# Reading a nanobody interface on a FeoA-like domain

The starting design is a 124-residue nanobody that sits across the strands and neighbouring loops of its target, a ferrous iron transporter FeoA-like domain-containing protein.

Target: MAAVRKRLSELRPGEVGTVVGYADAPSWLKRRLVEMGLSKGTTVKMVRNAPLKDPIEFEVRGYNVSIQRERAEVVLVEVVGYDSPDSGAGGERGASD

Starting nanobody: QVQLQQSGGGLVQAGGSLRLSCAASGRTIRPVLMGWFRQAPGKEREFVGGINLLDGSTTYADSVRGRFTISRDDAKATVYLQMNSLKPEDTAVYYCATPDITKSRGYYSVSIIWGQGTQVTVSS

In silico complex, binder last:
Amino acid sequence: MAAVRKRLSELRPGEVGTVVGYADAPSWLKRRLVEMGLSKGTTVKMVRNAPLKDPIEFEVRGYNVSIQRERAEVVLVEVVGYDSPDSGAGGERGASD
Amino acid sequence: QVQLQQSGGGLVQAGGSLRLSCAASGRTIRPVLMGWFRQAPGKEREFVGGINLLDGSTTYADSVRGRFTISRDDAKATVYLQMNSLKPEDTAVYYCATPDITKSRGYYSVSIIWGQGTQVTVSS
Repeated sequence: MAAVRKRLSELRPGEVGTVVGYADAPSWLKRRLVEMGLSKGTTVKMVRNAPLKDPIEFEVRGYNVSIQRERAEVVLVEVVGYDSPDSGAGGERGASD
Repeated sequence: QVQLQQSGGGLVQAGGSLRLSCAASGRTIRPVLMGWFRQAPGKEREFVGGINLLDGSTTYADSVRGRFTISRDDAKATVYLQMNSLKPEDTAVYYCATPDITKSRGYYSVSIIWGQGTQVTVSS
């Protein structure tokens, strides 16, 4: 499938991507990223940056994980969709829109 | 439950042009990718081109570069394939495809949804 590929660090809030590989990185870092749930085929949503742009919060397999920007830069994703960054995290109040 | 409705196509003489359309409906999570594929008789389905619906960037197979152009109309949730300078080798059934993304209990499931296919026949 023709890919819209980004580094995981380049996702904007709400973007949903599928991990397709890793950029130049040592084997220990790739192994660590897999242990954190960022294996090939895993879907991930960018939720938000911390106020100083580091770390970045993602939703992975139902959990929010914080990942340093430098580590996220080695993860390659194929962007597949957009889902509200506020869904699932922080709870939704019944306020009117 | 994304559905893709294709339109356009038909018979055209070599050197002619056609415009195919692919309209999306029923989606709950907005897809950011739409692709065009084709399958000629006796051949495997092949990629023709794709578009990133967020930034508008496009990619094309080498065999159609410079002749085919992908565009979109966001208001109509429709993507177009403009095919110019058509050759008999472009004869195929053309399909559009997009990710269908669903979220259940914190997990995203991604599958590919295909349009019904549109025949394009280029005669010499």

All structures and outcomes here are computed, not measured. Numbering runs sequentially along each chain, with no antibody scheme.

In CDR1, R30 and V32 make backbone hydrogen bonds to target Y82 and V80, respectively. CDR2 rests on target V4. CDR3 covers target V80 and the surface around V16, T43 and K45, reaching E59 and the R61/G62 loop. Binder L33, F47 and I112 meet the target's N-terminus. Each mutant is made from the baseline, meaning the best design so far.

## 1. R30->K, Y108->H, V110->A, I112->Y

The model predicts greatly impaired binding for this combination. In the baseline, binder R30 lies on target Y82, Y108 on V16, T43, K45 and D83, and I112 on M1, while V110 only grazes the surface. The mutant has no reliable placement, and the loss can't be assigned to any one mutation.

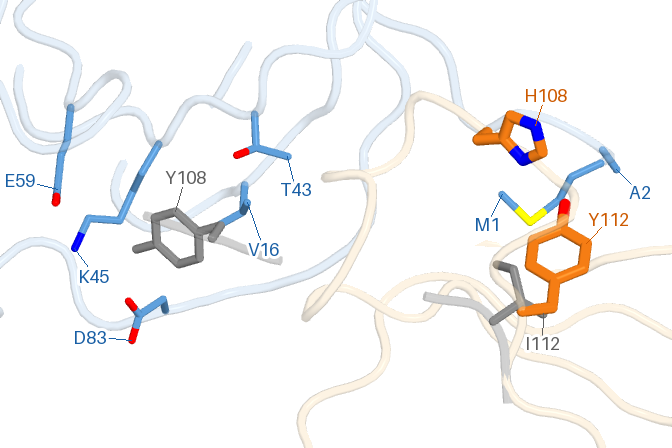
Y108->H and I112->Y overlaid on the baseline pose near target M1, K45 and D83, with old side chains gray, new ones orange and target residues blue. Dashes in these pictures mark polar contacts in a single prediction; the text follows the consensus of the predictions, so the two can differ.

## 2. Y108->R

One would expect Y108->R to bind far more weakly than the baseline. Besides packing, the tyrosine hydrogen-bonds to target K45 and D83, and through its backbone to T43. Arginine gives no dependable pose, plausibly because it removes the ring and brings positive charge beside target K45.

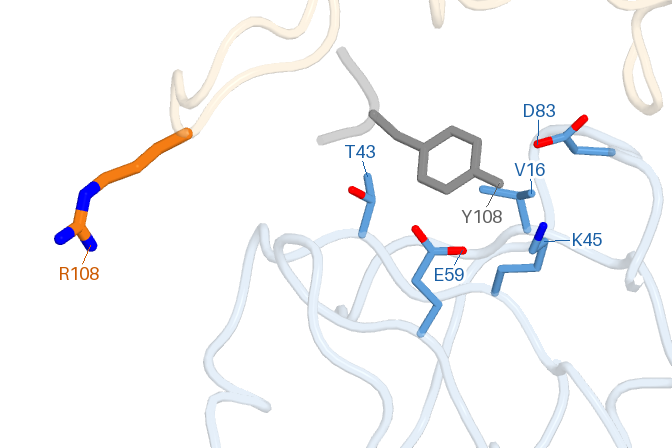
Y108->R overlaid on the baseline pose, with target V16, T43, K45 and D83.

## 3. L33->K, N52->L, Y107->I, Y108->N

This mutant is predicted to associate far less readily. The original residues rest on target M1, V4, R61 and the K45 patch, respectively, and the model can't confidently place their replacements. Losing binder Y108 is a suspect, but so is putting a charge where L33 makes a hydrophobic contact.

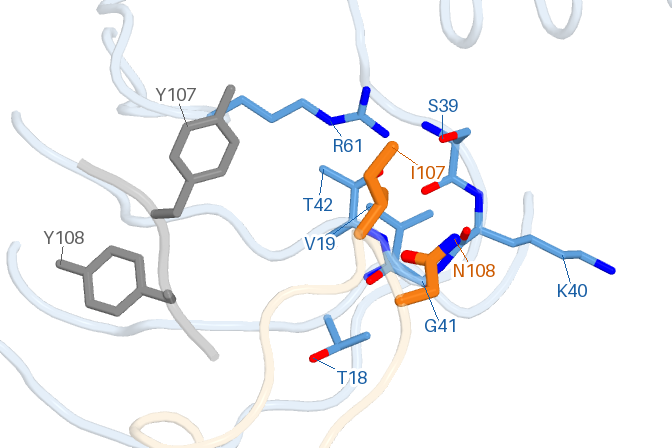
Y108->N and Y107->I overlaid on the baseline pose, with target T18, K40 and R61.

## 4. Y108->T

For Y108->T, modelled binding is severely impaired. Threonine keeps a hydroxyl, yet no convincing complex emerges. It is probably too short to span target V16, T43, K45 and D83 as tyrosine does, so keeping a functional group means little without its reach.

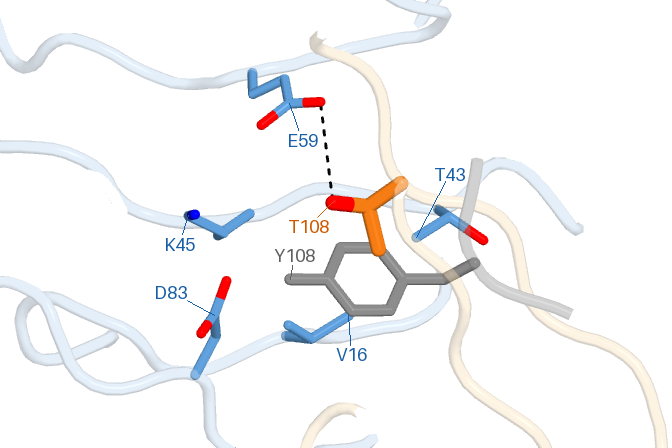
Y108->T beside target V16, T43, K45 and D83.

## 5. V32->T, Y107->W

Expect much weaker binding from this pair. Binder V32 lies along target V79, V80 and G81, and Y107 leans on R61. Threonine adds polarity to a largely nonpolar contact and tryptophan adds bulk. Either could be responsible, as the mutant's placement is uncertain.

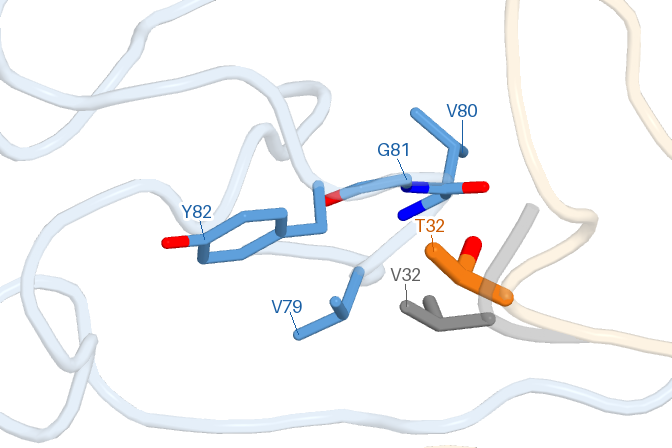
V32->T overlaid on the baseline pose, with target V79 through Y82.

## 6. Y107->F, I112->V

In the model, this mutant associates far less readily than the baseline. It removes just a hydroxyl from the residue on target R61 and a methylene from the one on target M1, yet no reliable pose remains. The contacts don't explain so large an effect.

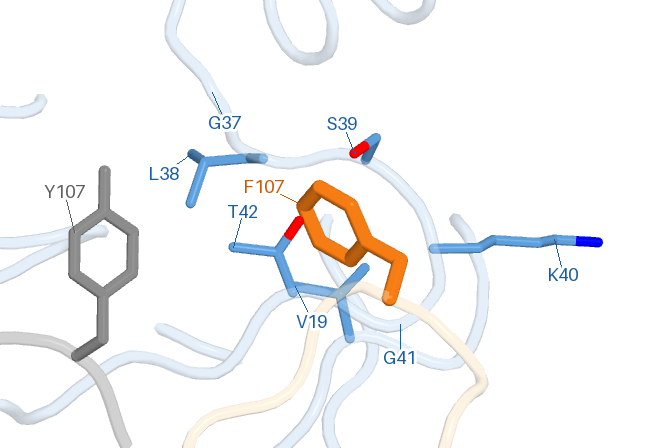
Y107->F overlaid on the baseline pose, with target V19 and G37 through T42.

## 7. R30->N, V32->Y

The prediction for these mutations is impaired binding. Both positions make backbone hydrogen bonds to the target strand running from V80 to Y82. Such bonds need close approach, which a bulky tyrosine might prevent, but the new pose is unresolved and R30->N may also contribute.

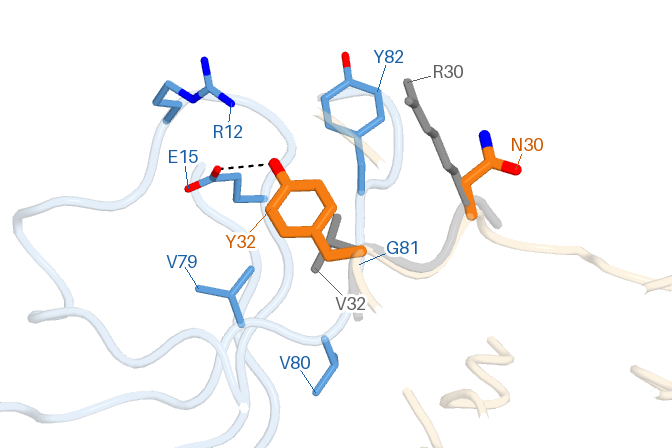
V32->Y and R30->N near target E15, V80, G81 and Y82.

## 8. R30->T, P31->R, G106->N, Y108->H

One would expect this set to bind far more weakly. Binder R30 contacts target Y82, P31 brushes V80 and G81, G106 pairs its backbone with G62, and Y108 covers the K45 patch. With CDR1 and CDR3 both altered and no trustworthy pose, the causes can't be separated. The starting design remains the baseline.

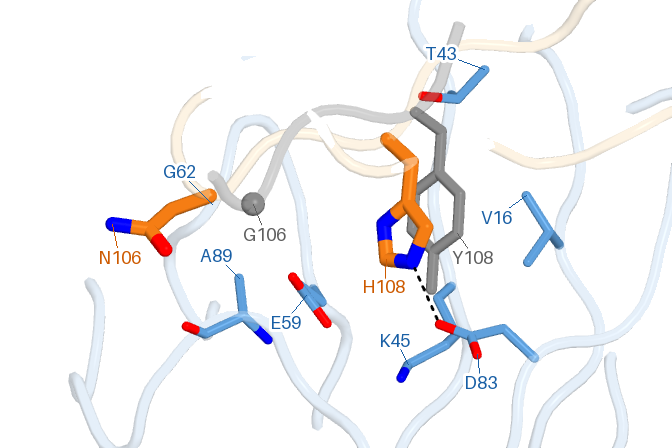
Y108->H and G106->N near target K45, G62 and D83.

## 9. T59->N, P99->F, I101->L, V110->P

This mutant is predicted to associate more readily, and all four mutations carry forward. Binder F99 keeps proline's contact with target V80 and also reaches M1. L101 shifts from target V80 to V16 and G81, while P110 settles onto V80, which valine only skimmed. Binder N59 hydrogen-bonds to the backbone of target A3, where threonine merely grazed A2.

Elsewhere, binder N52 gains a hydrogen bond to target E15, F47 picks up A3, and V32 trades V79 for Y82. Binder I29 leaves target D83, and R30 loses its backbone bond to Y82. Fuller hydrophobic coverage around target V80 may outweigh these losses, though no single mutation can be credited.

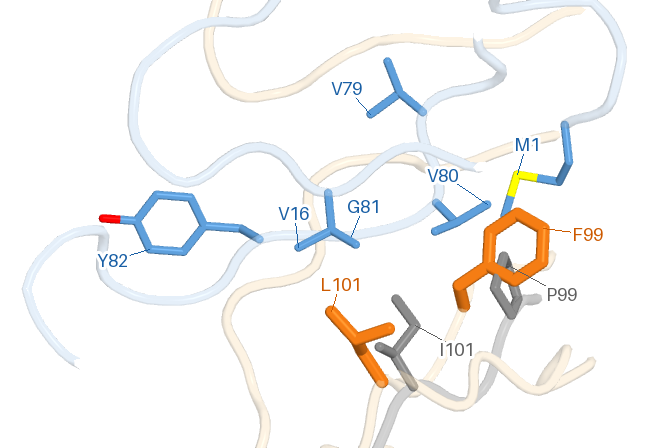
I101->L and P99->F against target M1, V16, V80 and G81.

## 10. L33->I, Y107->V

The model gives improved binding for this pair, making it the new baseline. Binder L33 by now sits on target V4 and V79, and isoleucine keeps those partners. V107 only brushes target T43 and R61, so the tyrosine's packing on R61 looks dispensable here.

Binder F99 adds target E78, and Y108 recovers its hydrogen bond to K45, while N59 loses its bond to A3. A subtle reseating could explain the gain, with either mutation behind it.

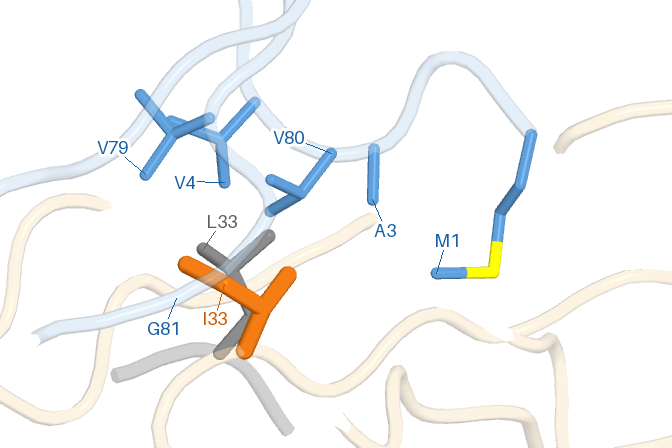
L33->I among target M1, V4, V79 and V80.

## 11. K103->A

Expect K103->A to bind far more weakly than the new baseline. The lysine forms a salt bridge with target E59 despite lying near the like-charged K45. Alanine removes both attraction and repulsion and leaves no reliable pose, suggesting that the salt bridge matters more.

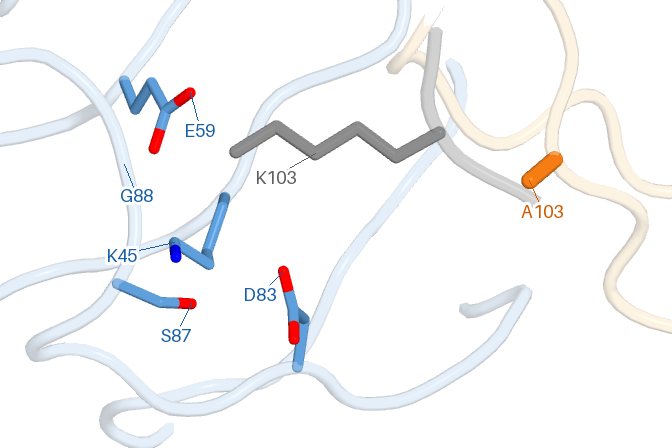
K103->A overlaid on the baseline pose, with target K45, E59 and D83.

## 12. T98->Y

The T98->Y mutant is computed to associate much less readily. Threonine makes only glancing contact with target M1, so lost contacts hardly explain why the model can no longer place the binder. A large ring at the base of CDR3 may distort the loop.

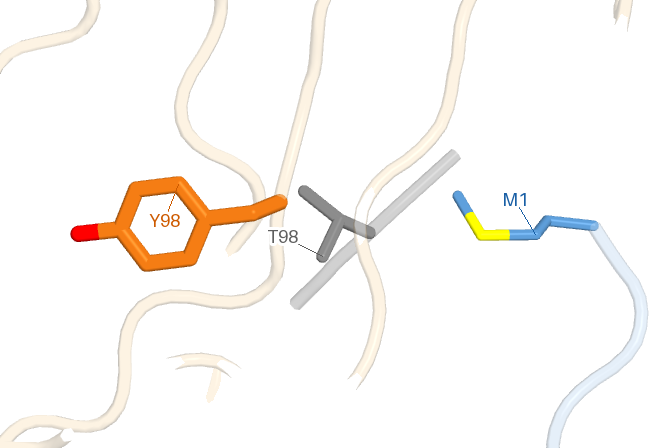
T98->Y beside target M1.

## 13. G106->S

Predicted binding drops sharply with G106->S. Glycine makes a backbone-to-backbone hydrogen bond with target G62. Serine could in principle do the same, but it yields no dependable complex. The loop may need glycine's unusual backbone angles, or simply lack room for a side chain.

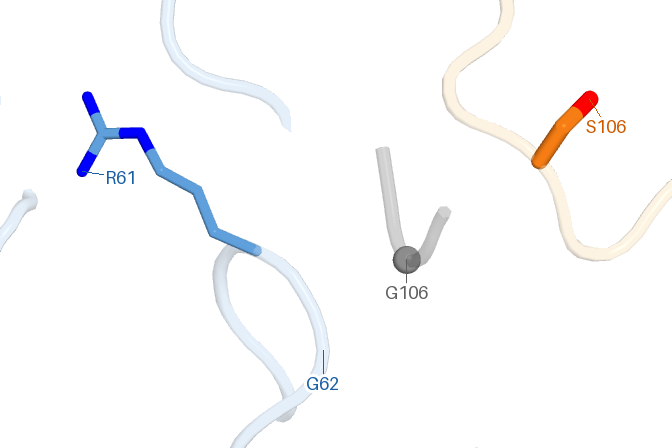
G106->S overlaid on the baseline pose, with target R61 and G62.

## 14. L54->I, K103->E

One would expect far weaker binding here. Binder L54 rests on target Y82 in the baseline, and K103 pairs with E59. The mutant's pose is uncertain, but glutamate would probably repel that acid. This agrees with K103->A, although L54->I isn't tested separately.

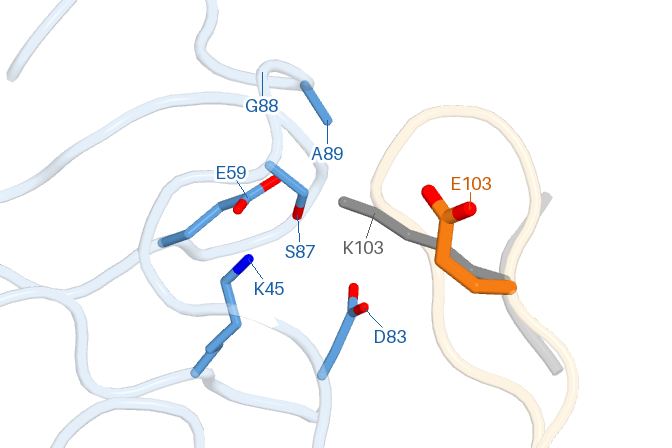
K103->E near target K45, E59 and D83.

## 15. F99->M

With F99->M, the binder is predicted to associate less readily. Methionine still reaches target M1 and V80 but drops E78, and binder D55 loses a salt bridge to target R12. A broad, rigid ring seems to fill this site better than a flexible chain.

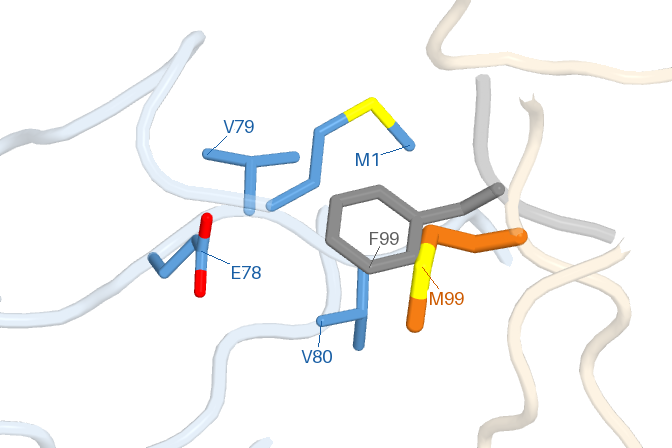
F99->M against target M1, E78, V79 and V80.

## 16. M34->V

Modelled binding improves with M34->V, which joins the baseline. Neither residue touches the target steadily, so the contacts don't explain the gain. This position usually points into the nanobody core and might adjust how CDR1 sits. Binder D55 loses its packing and salt bridge with target R12, so that pairing appears unnecessary and is a doubtful explanation for the F99->M result.

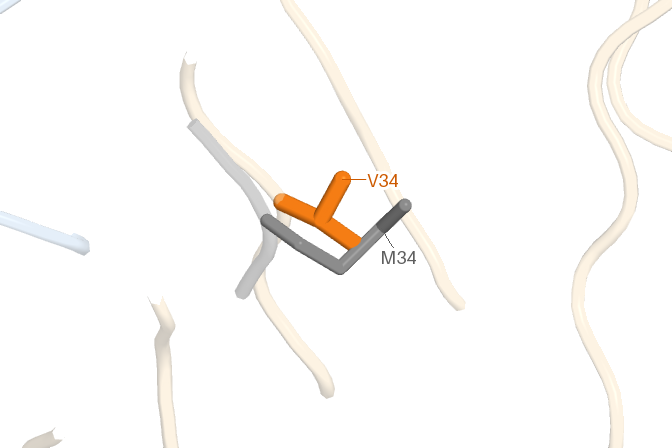
M34->V, with no target residue close enough to draw.

## 17. Y108->H

Expect Y108->H alone to bind far more weakly. Tyrosine still covers target V16 and T43 and hydrogen-bonds to K45 and D83, whereas histidine gives no convincing placement. An aromatic ring with hydrogen-bonding atoms is apparently insufficient, perhaps because this one is smaller and reaches less far.

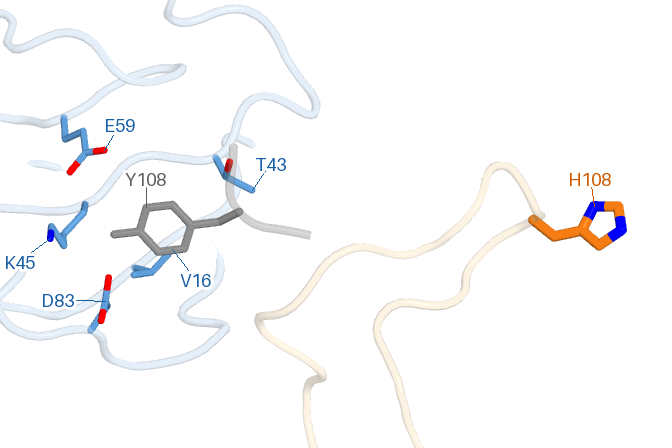
Y108->H overlaid on the baseline pose, with target V16, T43, K45 and D83.

## 18. I33->N, A97->G, F99->N, Y108->N

This mutant associates far less readily in the model. Binder I33 normally covers target V4 and V79, A97 meets M1, F99 spans M1, E78 and V80, and Y108 occupies the K45 patch. Every mutation removes nonpolar surface, and together they plausibly account for the lack of a settled pose.

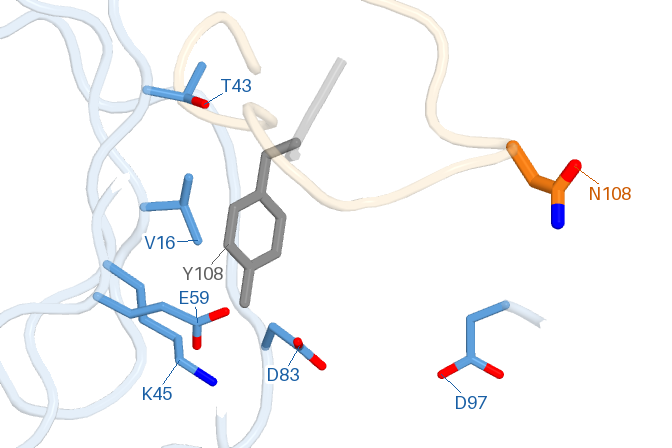
Y108->N overlaid on the baseline pose, with target V16, T43, K45 and D83.

## 19. G35->V, D55->N, G106->R, I112->L

The model predicts greatly impaired binding for this set. Binder G35 skims target A3, D55 sits near the like-charged E15, G106 bonds to G62, and I112 rests on M1. Neutralizing D55 looks reasonable, but without a reliable pose any benefit is hidden. Given G106->S, losing that glycine is the leading suspect.

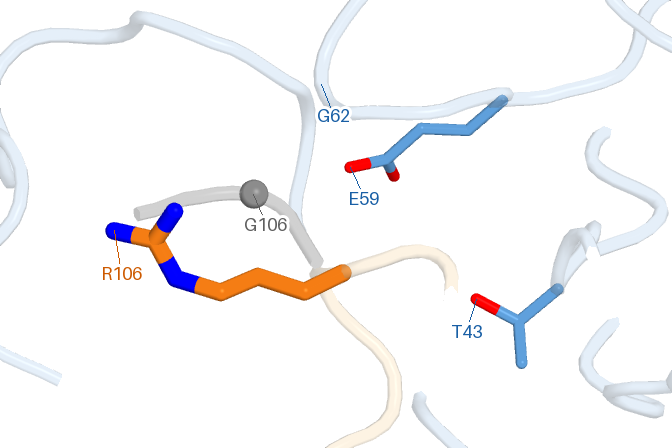
G106->R overlaid on the baseline pose, with target T43, E59 and G62.

## The resulting design and what the target wants

The best design is mutant 16, predicted to bind far better than the start. It carries L33->I, M34->V, T59->N, P99->F, I101->L, Y107->V and V110->P.

Final sequence: QVQLQQSGGGLVQAGGSLRLSCAASGRTIRPVIVGWFRQAPGKEREFVGGINLLDGSTNYADSVRGRFTISRDDAKATVYLQMNSLKPEDTAVYYCATFDLTKSRGVYSPSIIWGQGTQVTVSS

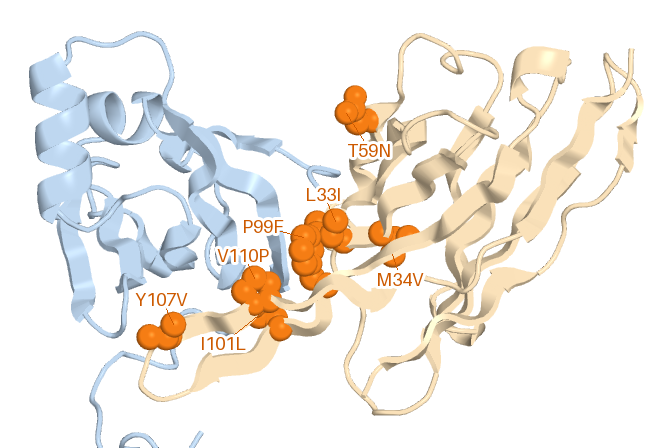
The whole final complex, with the target pale blue, the binder pale orange and side chains that differ from the start as orange spheres.

The predictions favor keeping three CDR3 features, each supported by single mutations. Binder position 108 calls for tyrosine, which combines packing on target V16 and T43 with hydrogen bonds to K45 and D83. Position 103 calls for a positive side chain, here lysine, opposite target E59. Position 106 calls for glycine against the backbone of target G62.

They also favor hydrophobic cover over the target's N-terminus and its E78 to Y82 strand. Phenylalanine beats methionine at binder position 99, and V32, I33, L54, L101, P110 and I112 extend that surface, although their individual contributions aren't isolated. Behind the interface, valine is preferred to methionine at position 34.

The predictions argue against shortening or charging binder Y108, removing the positive charge at 103, giving 106 a side chain, or putting a bulky ring at 98. More tentatively, since those mutations come only in groups, they disfavor polar residues at the binder's hydrophobic positions 32, 33 and 99.